# Side-chain substitutions in a minibinder against the toxin CcdB

The target is the toxin CcdB from Alphaproteobacteria, or possibly one domain of it: MPKFDVYRLQDGGGLVLDCQADLLSDFGTRFVVPLLSCGEAPKPVARLNPIFTIEGRDYVMLPQLAASIPSSELQLKVTSLRDHDLTVGNALDMLISGF

The starting design is a minibinder of 79 residues: SDDEEFEALFEAVQTISRLLMIYPDKLSIEELRRILEMLQRMLKELKKVDDKRSKAIRTVVRIAILSTKSLIKEKEKKQ

Modelled complex:
């Protein structure tokens, strides 16, 4: 299950970004970060809350609202943010270490 | 105001999410079930409003629900 994949949660749910390393796929859960539509999310903090365009709409990544959810909930892949791996990594680093 | 209530809801879910991630062993199954019930009530109320703010908060509440359920199941296996 690849890191950086974006999933839509079932039953009209929003988007989540899988931030768990590929090596750690046997845990039965994934560390996910919500992606919220811009203008509806809390005010973004630079570097911590980067913005990505997904399906023609802008979404804010909110690492501070991360959760670990069952892998079985990640069924509806929308896209991948692997091309943004440094930006995603910097946001997670900012959350964990403040750099 | 509506902005203050919106920010309070995000802060509440953020606090719950951090508690579940940092201190999962400090929460009993009974405490986790109370958290789950509260989150489910929040989600139900948020579904009554069809605007962009409620949709944003629903995503955050839903992943907290899924995380809480997963932790309850894990603790039930250890009993």
């Amino acid at each position: 299950m690849p890191k950086f994949d974006v999933y839509r949660l079932q039953d009209g749910g929003g988007l989540v970004l899988d931030c768990q390393a590929d090596l750690l796929s046997d845990f039965g859960t994934r560390f996910v970060v919500p992606l919220l539509s811009c203008g509806e999310a809390p005010k973004p903090v630079a570097r911590l809350n980067p913005i990505f365009t997904i399906e023609g709409r802008d979404y804010v990544m909110l690492p501070q609202l991360a959760a670990s959810i069952p892998s079985s909930e990640l069924q509806l892949k929308v896209t991948s943010l692997r091309d943004h791996d440094l930006t995603v990594g910097n946001a997670l680093d900012m959350l964990i270490s403040g750099f | 105001s509506d902005d203050e209530e919106f920010e309070a809801l995000f802060e509440a879910v953020q606090t719950i999410s951090r508690l579940l991630m940092i201190y999962p062993d400090k929460l009993s199954i009974e405490e986790l079930r109370r958290i789950l019930e509260m989150l489910q009530r929040m989600l139900k109320e948020l579904k009554k409003v069809d605007d962009k703010r409620s949709k944003a908060i629903r995503t955050v509440v839903r992943i907290a629900i899924l995380s809480t359920k997963s932790l309850i199941k894990e603790k039930e296996k250890k009993q």

The site on CcdB is built mainly from strands and neighbouring loops. Target residues Phe31, Val32, Pro34, Leu36, Leu65, Ala67 and Ile69 supply nonpolar surface, while Asp11, Glu40 and Glu73 add negative charge. The binder meets this site with helix 1, which carries Phe10, Gln14 and Met21, and helix 3, whose contacts run from Lys52 to Ser70.

All structures and binding outcomes described here are computational predictions, and none comes from an assay. Each step mutates the running best, initially the starting design, and is compared with it.

## Step 1: Arg62Leu

With Arg62Leu, the predicted interaction is essentially undisturbed, and the starting design is retained. On helix 3, Arg62 lies against target Leu9, hydrogen-bonds to the backbone of Gln10 and forms a salt bridge with Asp11. Leucine keeps only the Leu9 contact. The polar interactions therefore seem to bring little net benefit, perhaps because water competes for them.

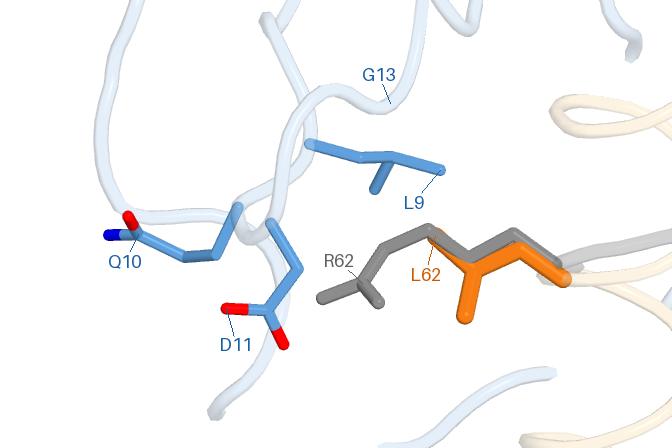
Arg62Leu is shown near target Leu9, Gln10 and Asp11, with the old side chain gray, the new one orange and target residues blue. In every panel, a dashed line is a polar contact in that particular model; the text goes by what most predictions agree on, which may be fewer bonds.

## Step 2: Leu66Ala

The mutation modelled here is Leu66Ala, and it appears to impair binding. Leu66, one turn further along helix 3, rests on target Ile69 and Glu73. With alanine, the binder can no longer be placed reliably on the target. A methyl group is probably too short to cover Ile69, and leucine stays.

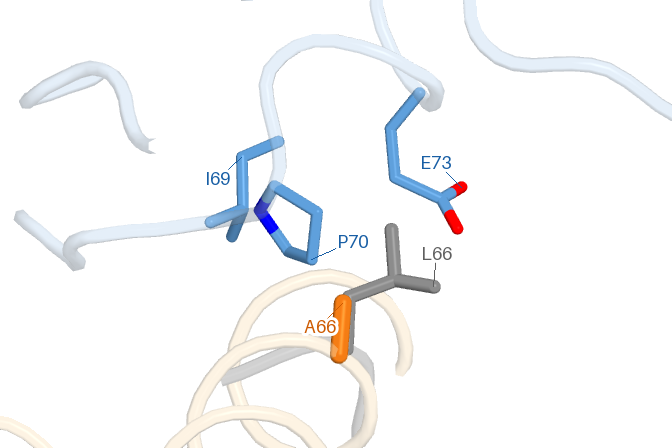
Leu66Ala is shown with target Ile69, Pro70 and Glu73.

## Step 3: Phe10Tyr

Should Phe10Tyr be made, recognition of the target is predicted to improve. Either ring projects from helix 1 onto target Leu36, Pro42 and Leu65, a nonpolar patch well suited to an aromatic side chain. Since these partners are unchanged, the contacts do not explain the benefit of the added hydroxyl. Tyr10 is carried forward.

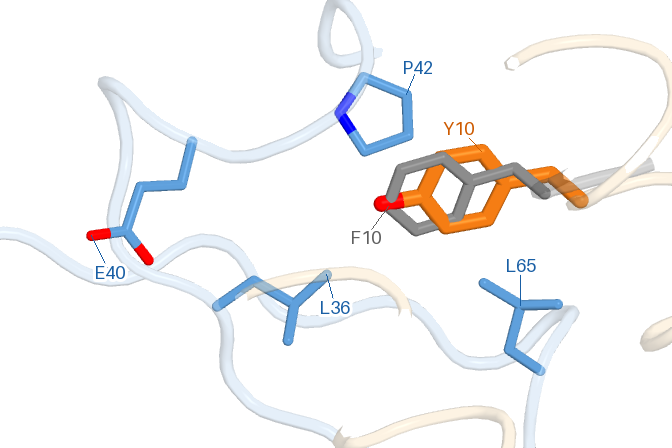
Phe10Tyr is shown with target Leu36, Glu40, Pro42 and Leu65.

## Step 4: Lys52Gly/Val60Pro

When binding is computed for Lys52Gly/Val60Pro, the variant binds far more strongly than the running best. Both positions lie in helix 3. Lys52 leans on target Glu40, which glycine only grazes. Val60 contacts target Pro34, Leu36 and Leu65, and proline retains Pro34 and Leu65.

Elsewhere, binder Ser17 gains contact with target Leu65, and binder Ile63 with target Val32, while binder Met21 and Thr59 lose target Ala66 and Leu36, respectively. Glycine and proline usually destabilise helices, but here they may let helix 3 bend or settle differently against the site. Neither can be credited alone, and both enter the running best.

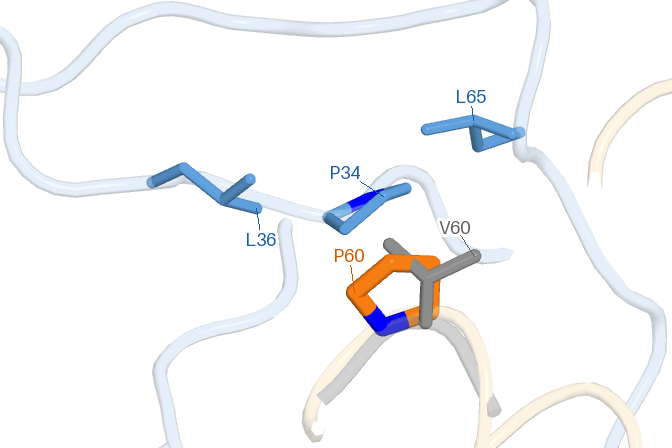
Val60Pro is shown with target Pro34, Leu36 and Leu65.

## Step 5: Gly52Tyr/Ser67Ile

Should Gly52Tyr/Ser67Ile be adopted, the target is expected to be held far more weakly. Beforehand, Gly52 sits at the fringe of target Glu40, and Ser67 hydrogen-bonds to the backbone of target Ser68. Afterwards, no dependable binding arrangement emerges. Both mutations add bulk to helix 3, and isoleucine also removes the hydroxyl, so crowding is plausible at either position. The pair is discarded.

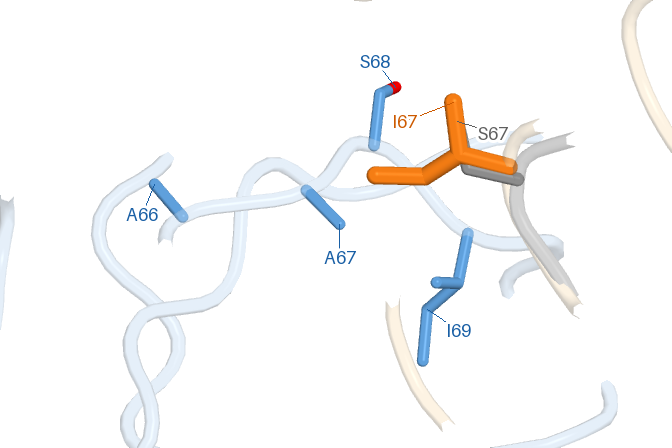
Ser67Ile is laid onto the earlier design's pose, beside target Ala66, Ala67, Ser68 and Ile69.

## Step 6: Arg62Asn

After Arg62Asn, the modelled interface is plausibly as stable as before. By this stage, Arg62 makes only its hydrogen bond to the backbone of target Gln10. The shorter asparagine gives this up and skims target Gly12 and Gly13, while binder Thr59 gains a hydrogen bond to the backbone of target Gly13 and contact with target Pro34. Position 62 again looks tolerant, and the running best keeps arginine.

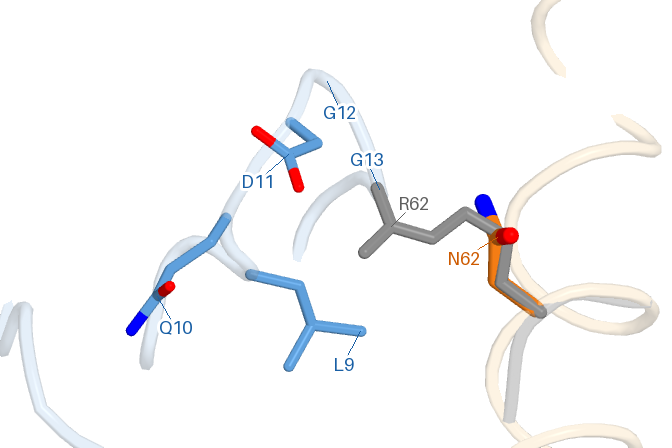
Arg62Asn is shown beside the target segment from Leu9 to Gly13.

## Step 7: Ile63Tyr

Due to Ile63Tyr, the predicted interaction is severely undermined. Ile63 extends from helix 3 into the nonpolar cluster of target Val32, Pro34 and Ala67. The tyrosine variant has no well-defined position on the target, which suggests that this space cannot take a long, rigid ring with a polar tip. Isoleucine is retained.

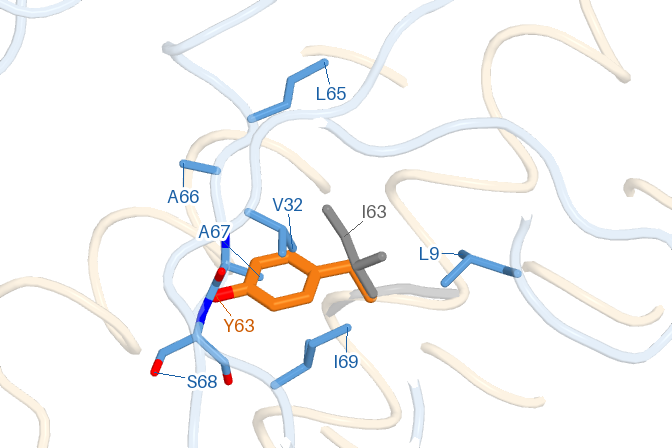
Ile63Tyr is laid onto the earlier design's pose, near target Val32, Leu65, Ala67 and Ile69.

## Step 8: Ala56Ser

What is modelled in this case is Ala56Ser, and it appears to impair binding greatly. Both side chains sit on helix 3 against target Leu36 and Glu40, and binder Thr59 even gains a hydrogen bond to the backbone of target Gly14. The contacts thus do not account for the loss. Shielding a hydroxyl from water beside a leucine may be costly, as may the lower helix propensity of serine. Alanine stays.

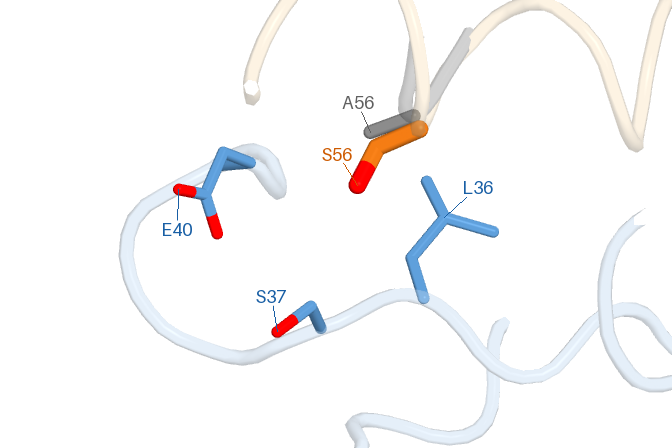
Ala56Ser is shown with target Leu36, Ser37 and Glu40.

## Step 9: Ile22Val

If Ile22Val is made, recognition of the target is expected to continue much as before. Neither residue at this helix 1 position makes a persistent contact with CcdB, so shortening the side chain by one carbon presumably goes unnoticed at the interface. The running best is unchanged.

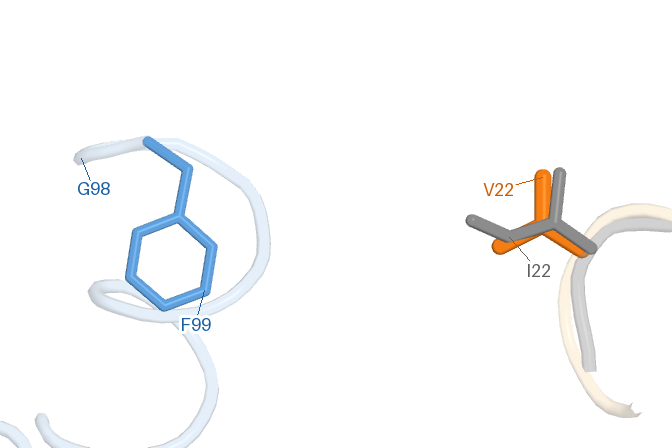
Ile22Val is shown with target Gly98 and Phe99.

## Step 10: Gly52Ala/Arg53Met

The Gly52Ala/Arg53Met variant is predicted to bind far less strongly than the running best. Ala52 meets target Glu40 more fully than glycine does, but Met53 loses the contact that arginine makes with it. Binder Tyr10 also gains a hydrogen bond to target Gln64 and leaves target Leu36. The cause could be the loss of positive charge beside a glutamate, a stiffer backbone at position 52, or both. Neither mutation is kept.

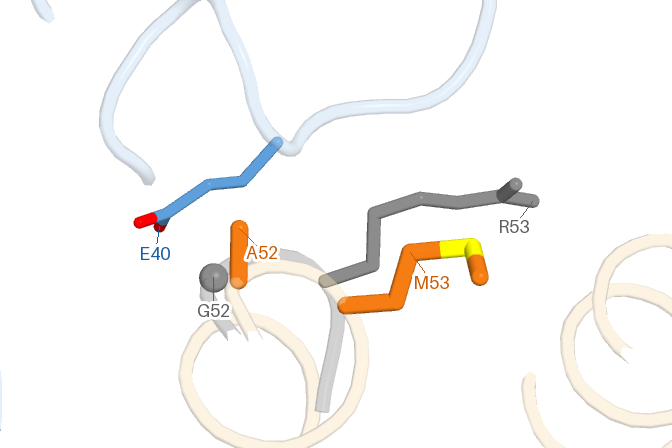
Gly52Ala/Arg53Met is shown with target Glu40.

## Step 11: Tyr10Trp/Ile22Val

With Tyr10Trp/Ile22Val, the target is predicted to be held much more weakly. Position 22 still has no lasting target contact, and Ile22Val alone is neutral on the same background, which points to tryptophan. Trp10 nevertheless keeps target Leu36, Pro42 and Leu65 as partners, and binder Thr59 regains target Leu36, so no lost contact explains the result. The larger indole may fit this patch less comfortably than a single ring. The pair is set aside.

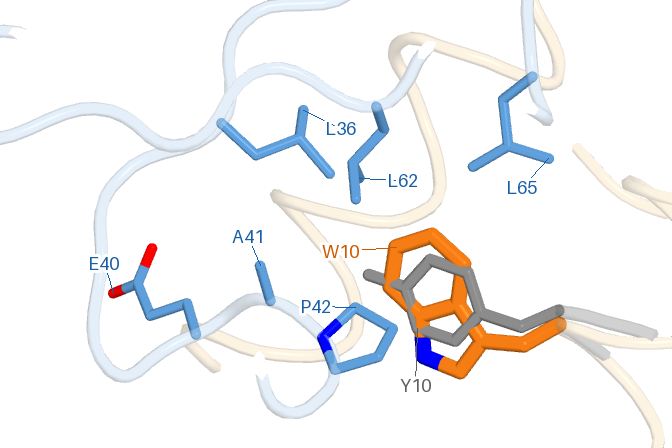
Tyr10Trp is shown with target Leu36, Glu40, Pro42 and Leu65.

## Step 12: Gln14Ala

The computed interface after Gln14Ala is plausibly about as stable as before. Gln14, on helix 1, lies across target Gln64 and Leu65, which alanine scarcely reaches. Meanwhile, binder Arg53 gains a backbone hydrogen bond to target Glu40. Either the glutamine contributes little or the new bond offsets its removal. The mutation is not carried forward.

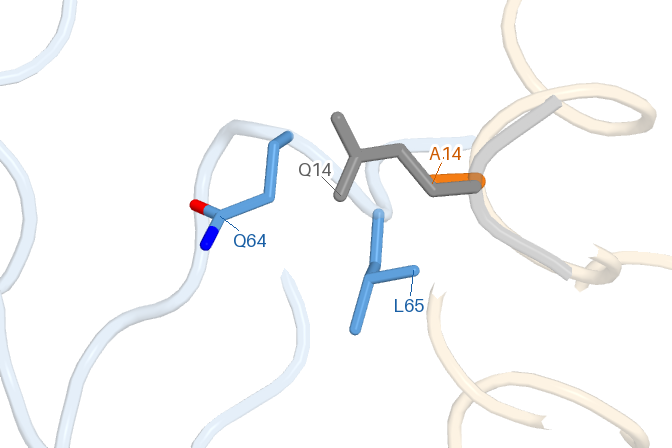
Gln14Ala is shown with target Gln64 and Leu65.

## Step 13: Ser70Ala

Ser70Ala leaves the predicted interaction largely undisturbed. Both small side chains rest on target Pro70 from the later part of helix 3. A proline ring offers nonpolar surface, so the serine hydroxyl is probably dispensable. The running best keeps serine.

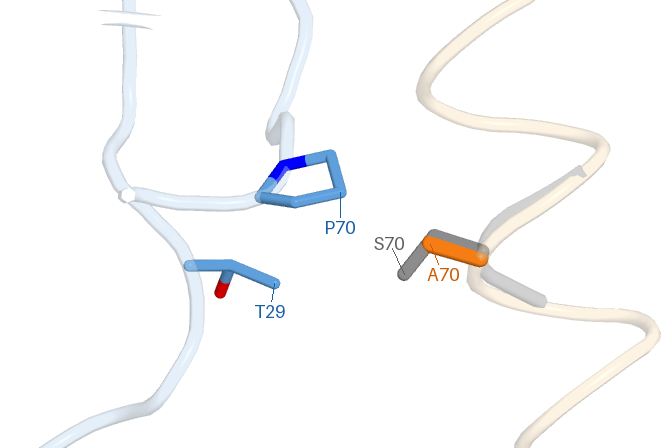
Binder Ser70Ala is shown with target Thr29 and Pro70.

## Step 14: Thr59Tyr

Thr59Tyr is modelled next, and it appears to impair binding severely. Thr59 brings helix 3 against target Gly14, and with tyrosine no credible docking is found. Because glycine has no side chain, the binder approaches the target backbone closely here, probably leaving too little room for an aromatic ring. Threonine is retained.

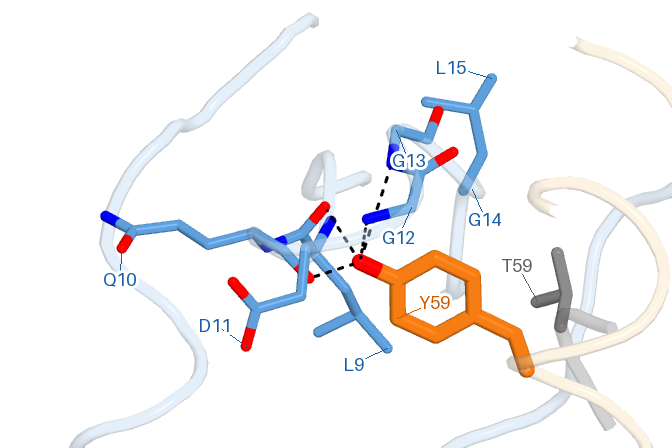
Thr59Tyr is shown beside the target segment from Leu9 to Leu15.

## Step 15: Arg53Lys/Ala56Lys

Should Arg53Lys/Ala56Lys be made, recognition of the target is predicted to deteriorate sharply. In the running best, Arg53 contacts target Glu40, and Ala56 fits against target Leu36 and Glu40. The variant's placement is uncertain, even though lysine complements glutamate in charge. A long chain in the space of alanine could outweigh that attraction, but the two mutations are not separated. Both are dropped.

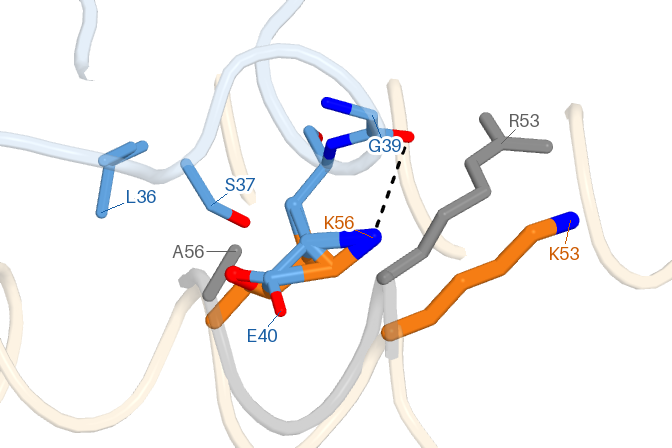
Arg53Lys/Ala56Lys is shown with target Leu36, Ser37, Gly39 and Glu40.

## Step 16: Ser67Gly

When binding is computed for Ser67Gly, the variant binds more strongly than the running best. Glycine forfeits the hydrogen bond to the backbone of target Ser68 and only brushes Ser68 and Ile69. However, binder Ser17 now hydrogen-bonds to the backbones of target Gln64 and Ala66, and binder Thr59 to that of target Gly14, while binder Met21 loses target Ala67. Removing the side chain may let both helices seat more favourably, trading a local bond for others across the interface. Gly67 is carried forward.

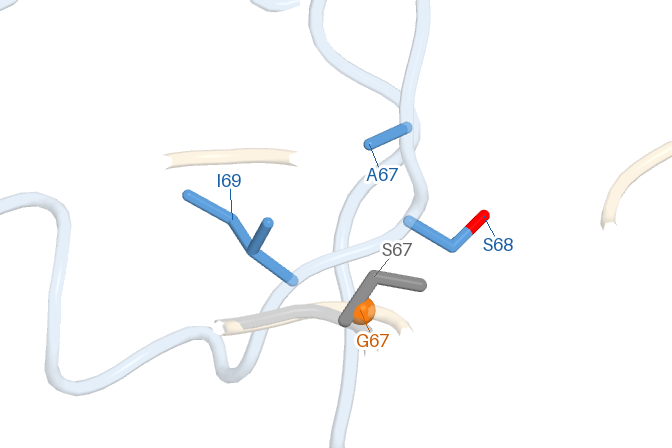
Ser67Gly is shown with target Ala67, Ser68 and Ile69.

## Step 17: Glu5Lys/Ile63Val

Should Glu5Lys/Ile63Val be adopted, the target is expected to be held more weakly. Position 5, on helix 1, has no consistent target contact with either charge. Val63 keeps target Ala67 but no longer reaches Val32 or Pro34. Binder Thr59 and Pro60 gain target Leu36, binder Arg62 gains target Gly13, and binder Arg53 loses target Glu40. Underfilling of the nonpolar cluster is the likelier cause, although the charge reversal cannot be excluded. Neither mutation is kept.

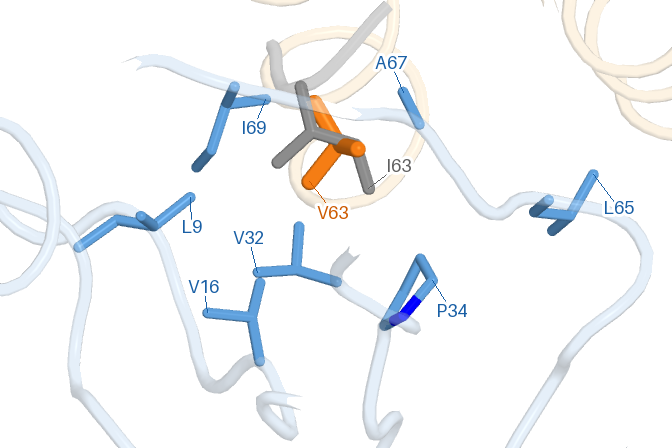
Ile63Val is shown with target Val32, Pro34, Leu65 and Ala67.

## Step 18: Ala56Gly/Gly67Ile

After Ala56Gly/Gly67Ile, the modelled interface is plausibly far less stable. The binder finds no reliable position on the target. Gly56 lacks the methyl group that meets target Leu36 and Glu40, while Ile67 adds a branched chain where glycine lightly touches target Ser68 and Ile69. Ile67 also accompanies the large loss in step 5, which casts suspicion on it, but it is never tested alone. The running best stands.

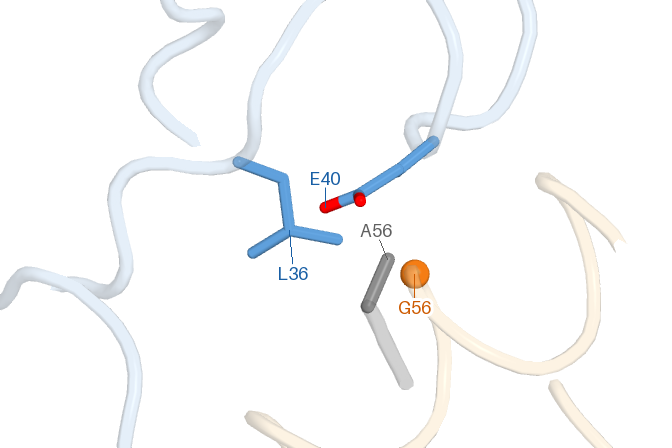
Ala56Gly is shown with target Leu36 and Glu40.

## The resulting design

The overall best design is that of step 16, carrying Phe10Tyr/Lys52Gly/Val60Pro/Ser67Gly: SDDEEFEALYEAVQTISRLLMIYPDKLSIEELRRILEMLQRMLKELKKVDDGRSKAIRTPVRIAILGTKSLIKEKEKKQ

It is predicted to bind far better than the starting design, and its interface is modelled with confidence.

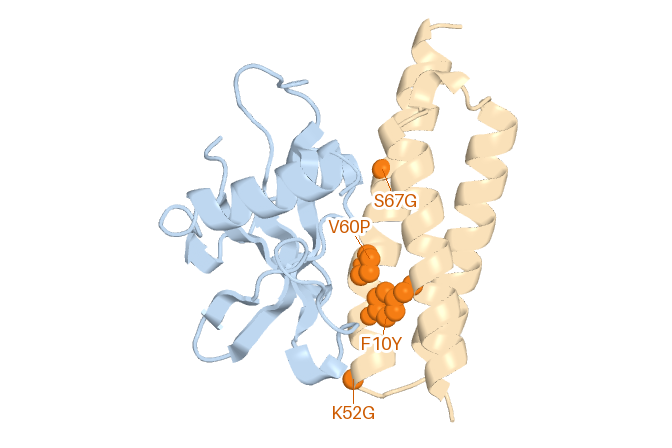
The whole final complex is shown with the target pale blue, the binder pale orange and the side chains that differ from the start as orange spheres.

## What CcdB asks of a binder

The predictions favour closely sized packing groups. Binder position 10 prefers tyrosine to phenylalanine against target Leu36, Pro42 and Leu65. Position 56 suits alanine beside target Leu36, position 63 suits isoleucine among target Val32, Pro34 and Ala67, and position 66 suits leucine over target Ile69.

Near the target backbone, they favour small residues: glycine at binder position 67, with Thr59 and the unmutated Ser17 supplying hydrogen bonds. Binder Gly52 and Pro60 are favoured as a pair, and Arg53 may be worth keeping beside target Glu40, though it is never varied alone. Binder positions 14, 22, 62 and 70 tolerate the replacements tried. Binder Glu74 lies near the like-charged target Asp26, a possible repulsion that remains untested.

The predictions argue against tyrosine at binder positions 59 and 63, serine at 56, alanine at 66 and, very probably, tryptophan at 10. Paired mutations also caution, less firmly, against lysine or glycine at 56, valine at 63 and isoleucine at 67. Overall, they favour a snug nonpolar fit, with side chains small enough elsewhere to let both helices lie close to CcdB.